The target was a nucleotidyltransferase from the bacterial candidate phyla.

Target sequence: MNNALESITDDFNKALNRLSEALELAPTRIHKDATIQRFEFCFELSWKTIKLFLNNQGIECKSPRDCFRRAADYGLIDNPARWFDFLDARNLIAHTYNIKTADKIYKKAAIFRKNAQKLLNELKEQ

Starting antibody Fv, numbered sequentially along each chain: VH: QVQLQQSGPGLVKPSGTLSLTCAVSGASISGGHRWSWVRQSPGRGLEWIGGIRPRRKPKYSPSLKSRVTMSVDQPKNQFSLHLTSVTAADTAVYYCARLTESQAYWGQGTLVTVSS VL: DIQLTQSPSSLSVSVGDRVTITCRASQAILDELAWYQQKPGKAPKLLLYAAHRLQSGVPSRFSGSGSGTDFTLTISSLQPEDFATYYCQHSDDPRFFGGGTKVEIK

Computed backbone of the complex, before any changes:
Amino acid sequence: MNNALESITDDFNKALNRLSEALELAPTRIHKDATIQRFEFCFELSWKTIKLFLNNQGIECKSPRDCFRRAADYGLIDNPARWFDFLDARNLIAHTYNIKTADKIYKKAAIFRKNAQKLLNELKEQ
Amino acid sequence: QVQLQQSGPGLVKPSGTLSLTCAVSGASISGGHRWSWVRQSPGRGLEWIGGIRPRRKPKYSPSLKSRVTMSVDQPKNQFSLHLTSVTAADTAVYYCARLTESQAYWGQGTLVTVSS
Amino acid sequence: DIQLTQSPSSLSVSVGDRVTITCRASQAILDELAWYQQKPGKAPKLLLYAAHRLQSGVPSRFSGSGSGTDFTLTISSLQPEDFATYYCQHSDDPRFFGGGTKVEIK
Repeated sequence: MNNALESITDDFNKALNRLSEALELAPTRIHKDATIQRFEFCFELSWKTIKLFLNNQGIECKSPRDCFRRAADYGLIDNPARWFDFLDARNLIAHTYNIKTADKIYKKAAIFRKNAQKLLNELKEQ
Repeated sequence: QVQLQQSGPGLVKPSGTLSLTCAVSGASISGGHRWSWVRQSPGRGLEWIGGIRPRRKPKYSPSLKSRVTMSVDQPKNQFSLHLTSVTAADTAVYYCARLTESQAYWGQGTLVTVSS
Repeated sequence: DIQLTQSPSSLSVSVGDRVTITCRASQAILDELAWYQQKPGKAPKLLLYAAHRLQSGVPSRFSGSGSGTDFTLTISSLQPEDFATYYCQHSDDPRFFGGGTKVEIK
């Protein structure tokens, strides 16, 4: 059992819990902004946790997109295209904030939460 | 290219055990993918029986859970289904499969008849 | 458990017709719905996943819509090779199928 993998997996779990809390609030503008921030943080932890897990299996991946492809080949996630959508949503945050992109990202965050929970459950059963 | 080849007897006596094996080629079963069994009979359509991953507890359909066991044989690159205490209601075509939300690979299907 | 109810159970249609099949989930399932096509004597073939997304090699006359509990498969202009039974499936464990819709020639 790798202490570094356990540590980042625990951080991912905490980030996902915080995202879940925000998603359960009424969708006011302030609550959507909080959800988007927590989505971004949780997304970064998700692919970095995948990267570390795969590295412990002898599989190197260098970018989020590469890590999602390899995770799907490994069977860690079901559909890499869904995770590419989450990457696109994260990238929208980095460019400019506006109401239209924020609402799009907020919708993606709900789908991400369920997919991230599945990934987390998979990682914990290691 | 992933291919699934089924084997096992097509005739099982009532109260006996139905046993089927699925050999996988073109992919390693040890890679963490979910491997499934599905059956189909007249009147009930497609029925998901369960799924198994290497190093994970299998998940079974609640209606069959008390009679179903699935296992993985990693050295042989195979997975298996066992269904105990069979009746005529278990007569069906049985498929092994690798089912993800975006991909489906199926075995050739095996008709299993429960009859004395 | 998520129950899927398809309607209708069968359709009698002609080549060129627009075909609509519905699938209703007993609980909200986001977009976790797949559509399968099955011809007699063959294993099911995945047509659509994530409610809307066409599988590679599936003709564009097939489309899917819906989210939450109500989902629809549409064939815009039925072709002779489209006479088959269609199943919806919840694409998460337990991966239950709907009861099927048989599309038959009129």

All structures and outcomes here are a model's predictions, and none has been verified by measurement.

In the first trial, heavy G31Q left the antibody an about equally good binder in the prediction. The glycine, in CDR-H1, had only grazed target Y74, and the glutamine did little more, brushing target D73 and Y74. Heavy R53 gained a hydrogen bond to the backbone of target G75, with no evident benefit. The position had room for a side chain, but this polar one found no firm partner. The starting design remained the parent.

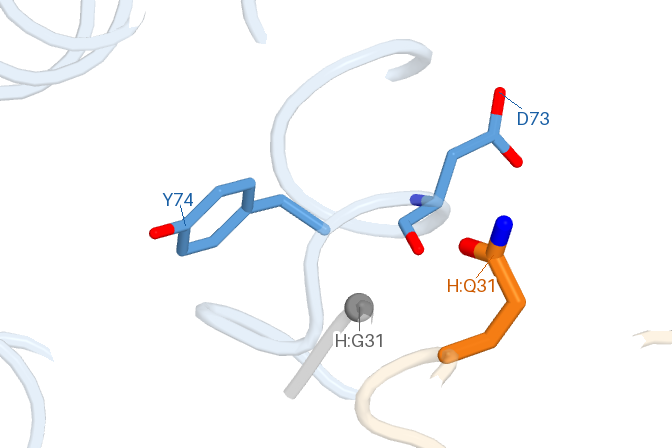
Heavy G31Q beside target D73 and Y74, with the old side chain gray, the new one orange and target residues blue. Throughout, dashed lines are the polar contacts of just the one model drawn; the text follows the consensus of the predictions, so the two can differ.

With heavy G32Q + light D31E included, the antibody was predicted to underperform the parent. Heavy G32, in CDR-H1, had made a backbone-to-backbone hydrogen bond with target Y74, and light D31, in CDR-L1, a salt bridge with target R82. The variant could not be placed reliably on the target, so its contacts offered no explanation. Losing glycine's flexibility or lengthening the acid might each have disturbed the fit. Neither mutation was kept.

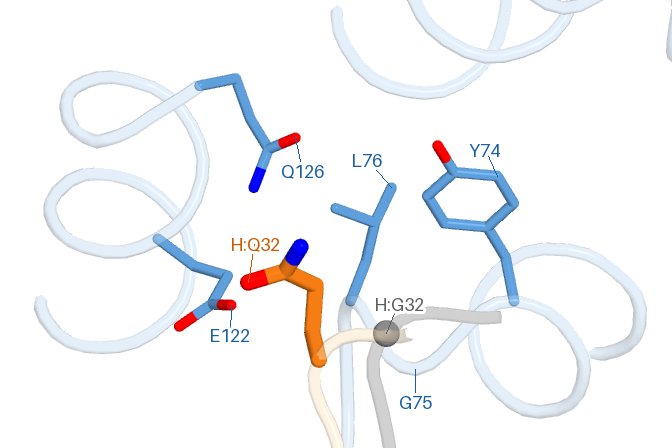
Heavy G32Q with target Y74, G75, L76, E122 and Q126.

Heavy G32R + heavy T100S strengthened the modelled interaction with the target. In place of the glycine's backbone bond to target Y74, the arginine lay against target G75 and E122 and formed a salt bridge with E122. In CDR-H3, the threonine had rested against target D78, whereas the serine hydrogen-bonded to it. Light R53 also gained packing on target A81, while heavy R56 lost its bridge to target E122. Both mutations offered an acidic residue a suitable partner, so either could have supplied the gain. The pair was carried forward as the new parent.

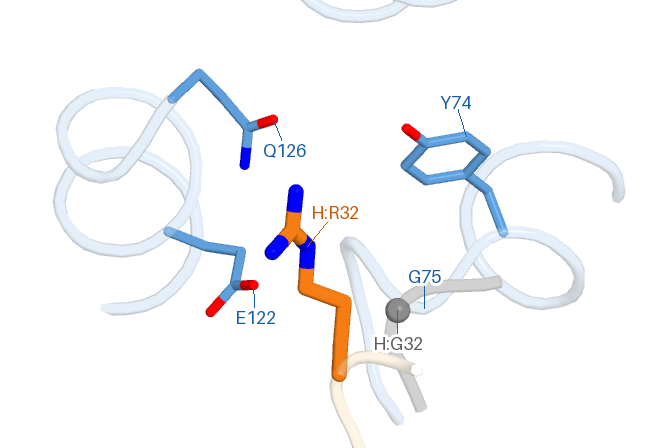
Heavy G32R with target Y74, G75, E122 and Q126.

When heavy R53L was tried, binding dropped, per the model. This CDR-H2 arginine had been forming salt bridges with target E122 and E125, neighbors on one face of a helix. The leucine, shorter and uncharged, made no lasting contact with the target. The acidic patch therefore seemed to need a long, positive side chain here, and the arginine stayed.

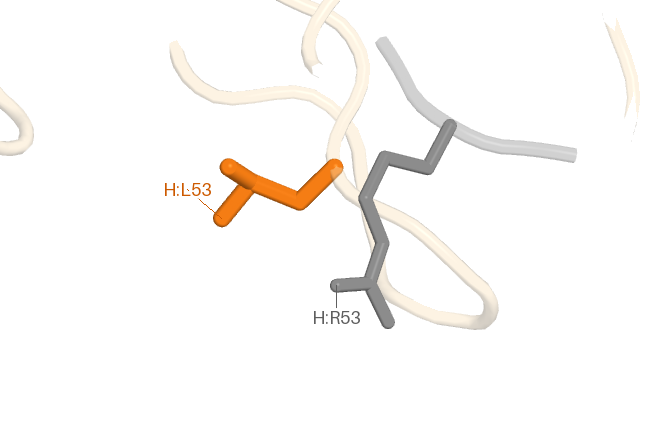
Heavy R53L, with the old binder laid onto the new pose and no target residue near enough to be drawn.

Introducing heavy S100A + heavy E101F gave far looser predicted binding. In CDR-H3, the serine had hydrogen-bonded to target D78. The glutamate had made a backbone hydrogen bond to that same residue, despite their like charges, along with a hydrogen bond to target N79, a salt bridge to target R82 and packing against both. The model found no dependable arrangement for the variant. Two nonpolar side chains probably could not replace this polar network, although the loss could not be divided between them. The parent was unchanged.

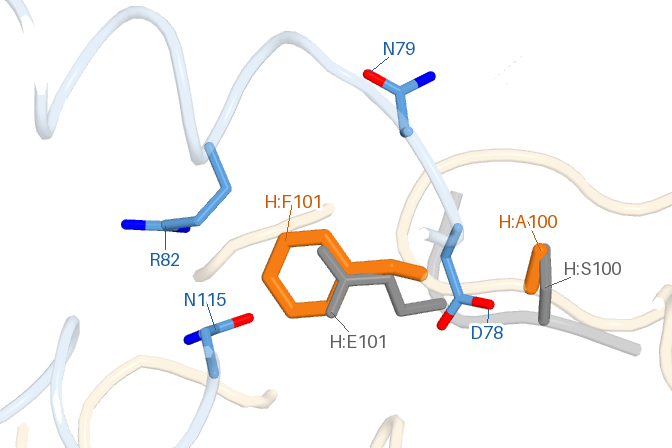
Heavy E101F and heavy S100A with target D78, N79, R82 and N115.

Heavy G31M left the antibody a stronger predicted binder. The glycine had no persistent contact in this parent, and the methionine only skimmed target Y74, G75 and E122, but the pose shifted. Heavy R34 gained a salt bridge with target D78, and heavy R53 a hydrogen bond to the backbone of target G75. Heavy R32 came to rest on target D73, giving up its packing on G75 and its bridge to E122, and heavy E101 lost its backbone bond to target D78.

The methionine's own contacts were too slight to explain the gain, which may have come from this reseating. The earlier glutamine had been tested before heavy R32 was present, so the two were not directly comparable. Heavy G31M joined the parent.

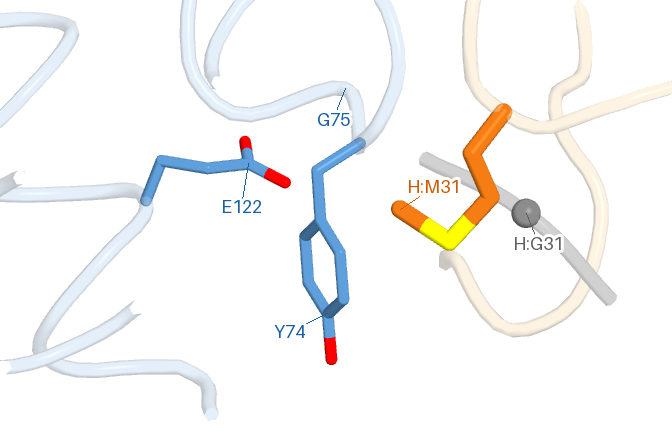
Heavy G31M with target Y74, G75 and E122.

With light L30N + light E32K, the antibody was expected to fall far short of the parent. Both original CDR-L1 residues had packed against target K114, and the glutamate had also formed a salt bridge with it. No trustworthy pose emerged for the variant. A lysine facing target K114 and nearby K118 would plausibly turn attraction into repulsion, while asparagine would offer less nonpolar surface than leucine. The trial did not separate these effects, and both mutations were dropped.

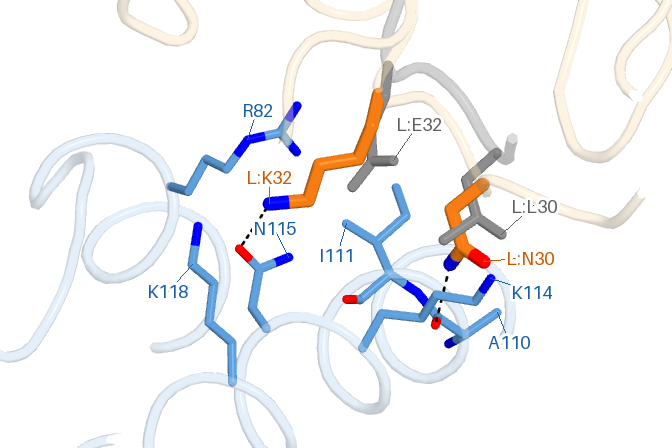
Light E32K and light L30N with target R82, A110, I111, K114, N115 and K118.

Light Y49D strengthened the computed interaction. This framework tyrosine, just ahead of CDR-L2, had made no consistent contact with the target, whereas the aspartate hydrogen-bonded to target N79. The pose shifted again. Heavy M31 now packed on target Y74, and heavy R32 left target D73 to pack on F53 and make a backbone-to-backbone hydrogen bond with Y74. Light R53 also escaped an unfavorable closeness to target K108.

A small acceptor suited the asparagine's amide, and removing the bulky ring may have helped both chains settle. This variant became the parent.

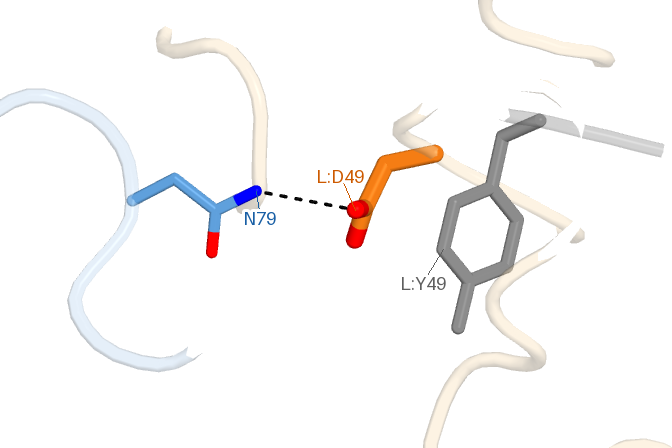
Light Y49D with target N79.

Next came heavy K59Y + light L30W, and binding fell sharply in the model. Neither lysine nor tyrosine at heavy 59, in CDR-H2, kept up any contact with the target. At light 30, the leucine had packed on target K114, while the tryptophan lay against target A110 instead. Across the interface, heavy M31 lost its packing on target Y74, and heavy R32 lost both its packing on target F53 and its backbone bond to Y74. The tryptophan was the likelier cause because it touched the target, but this trial alone could not establish that. Neither mutation was retained.

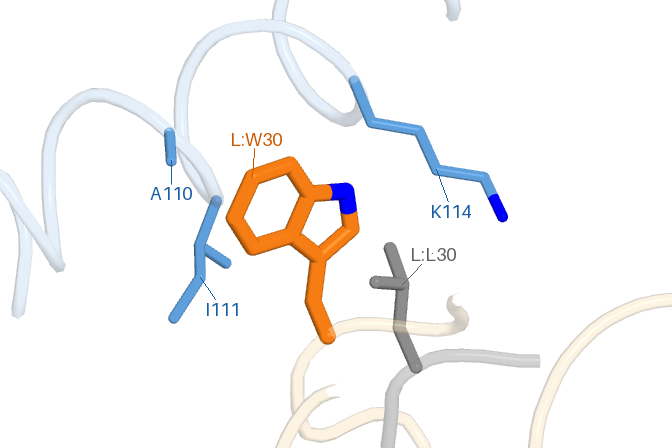
Light L30W with target A110, I111 and K114.

Introducing heavy M31R + light L30W produced much looser binding in the prediction. The arginine preserved the methionine's packing on target Y74 and added hydrogen bonds to target Y74 and Q126. The tryptophan again exchanged target K114 for A110. Heavy R32 moved onto target D73, losing its packing on F53 and Y74 and its backbone bond to Y74. The new hydrogen bonds evidently did not make up for the disruption, and the parent stood.

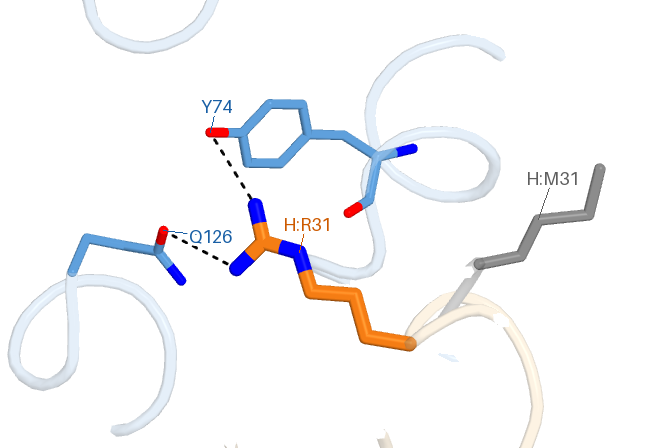
Heavy M31R with target Y74 and Q126, the old binder laid onto the new pose.

Heavy R56I + light R53P left the antibody a far weaker predicted binder. Heavy R56, in CDR-H2, had formed a salt bridge with target E122 and packed on E125. Light R53, in CDR-L2, had formed one with target D85 and packed on A81. The variant's position on the target was too uncertain to read. Each mutation removed a positive partner for a target acid, and proline could also have distorted its loop, so no single cause could be assigned. Both arginines were kept.

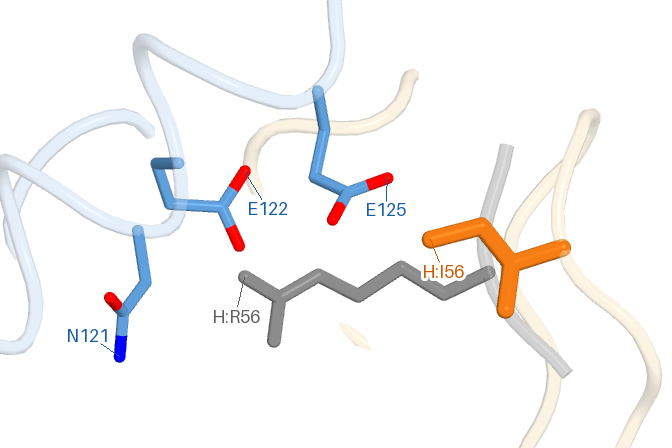
Heavy R56I with target N121, E122 and E125, the variant laid onto the earlier design's pose.

With light L30W alone, the antibody was predicted to underperform the parent by a wide margin. The tryptophan kept the leucine's contact with target K114 and added target A110, but the pose shifted. Heavy M31 came off target Y74, and heavy R32 traded its F53 packing and Y74 backbone bond for contact with target D73.

This mutation was thus sufficient for a large loss, and probably accounted for much of the loss in both pairs that contained it. The large ring appeared to gain local packing at the cost of unseating CDR-H1 on the other chain. The leucine stayed.

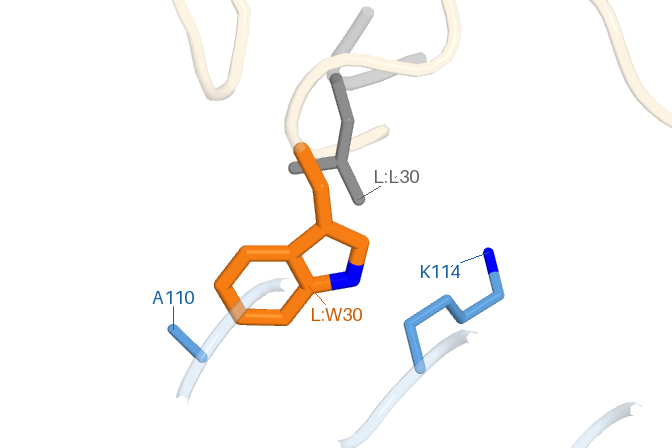
Light L30W with target A110 and K114.

Heavy R55Y + heavy S102G greatly weakened the modelled interaction. The CDR-H2 arginine had packed on target Q126 and hydrogen-bonded to its backbone, while the tyrosine held no regular contact. The CDR-H3 serine had hydrogen-bonded to the backbone of target D78 and packed on N79, which the glycine merely grazed. Neighboring heavy E101 lost its packing and backbone bond with target D78, along with their like-charge encounter, and light D92 gained packing on target K118. Either lost anchor, or a more flexible CDR-H3, could have been responsible. The pair was not carried forward.

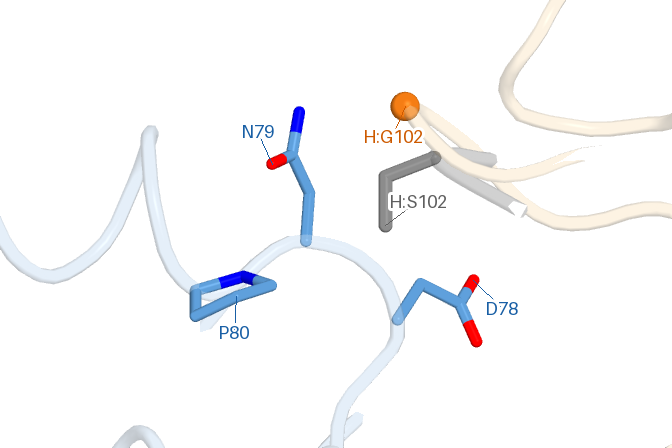
Heavy S102G with target D78, N79 and P80.

When heavy M31R was tried alone, binding held about steady, per the model. The arginine packed on target Y74 as the methionine had, without the hydrogen bonds seen alongside light L30W. Heavy E101 lost its like-charge encounter with target D78, to no clear advantage. Both side chains probably presented a long nonpolar stretch to the ring, with the charge adding little. This result also pointed to the tryptophan as the source of the loss in their earlier pairing. The parent kept its methionine.

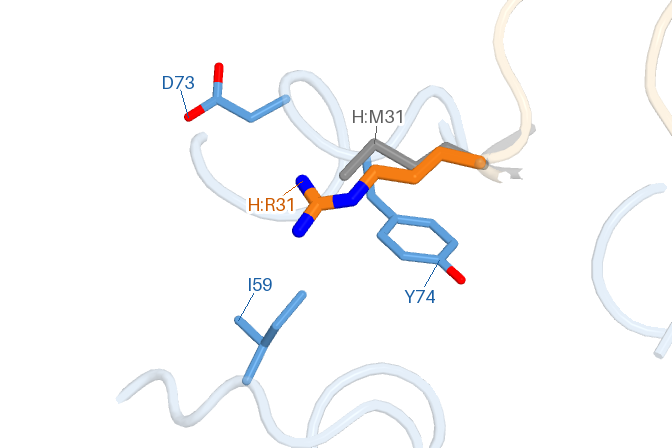
Heavy M31R with target I59, D73 and Y74.

The best design overall carried heavy G31M + heavy G32R + heavy T100S + light Y49D. It was predicted to bind far better than the starting design, with a confidently modelled interface.

Final sequence: VH: QVQLQQSGPGLVKPSGTLSLTCAVSGASISMRHRWSWVRQSPGRGLEWIGGIRPRRKPKYSPSLKSRVTMSVDQPKNQFSLHLTSVTAADTAVYYCARLSESQAYWGQGTLVTVSS VL: DIQLTQSPSSLSVSVGDRVTITCRASQAILDELAWYQQKPGKAPKLLLDAAHRLQSGVPSRFSGSGSGTDFTLTISSLQPEDFATYYCQHSDDPRFFGGGTKVEIK

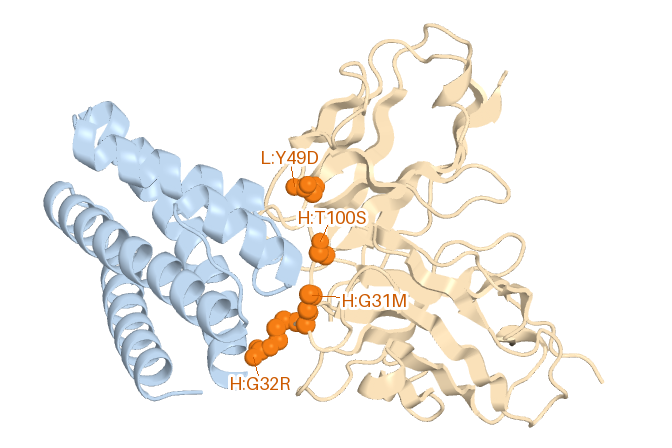
The whole final complex, with the target pale blue, the binder pale orange and side chains that differ from the start shown as orange spheres.

The predictions favored long, positive side chains facing target E122, E125 and Q126, supplied by arginines at heavy 32, 53, 55 and 56. Only heavy R53 was tested by itself. Around target Y74 and G75, they favored a closely seated CDR-H1, with methionine or arginine at heavy 31, heavy R32 reaching target F53, and heavy H33 hydrogen-bonding to the backbone of target D73.

Target D78, N79 and R82 called for polar partners. Heavy R34 and light R95 paired with D78, heavy E101 and light D31 with R82, and heavy E101, heavy S102 and light D49 engaged N79. Heavy S100 made no steady contact in the final model, so its contribution remained uncertain. On the light chain, the acids E32 and D92 met the target lysines K114 and K118, R53 met target D85, and a moderately sized leucine at position 30 lay against target K114.

The clearest mutations to avoid were tryptophan at light 30 and leucine at heavy 53. On the less direct evidence of paired mutations, the predictions also disfavored stripping the polar side chains from CDR-H3, placing a positive charge at light 32, and replacing the other interface arginines with uncharged residues.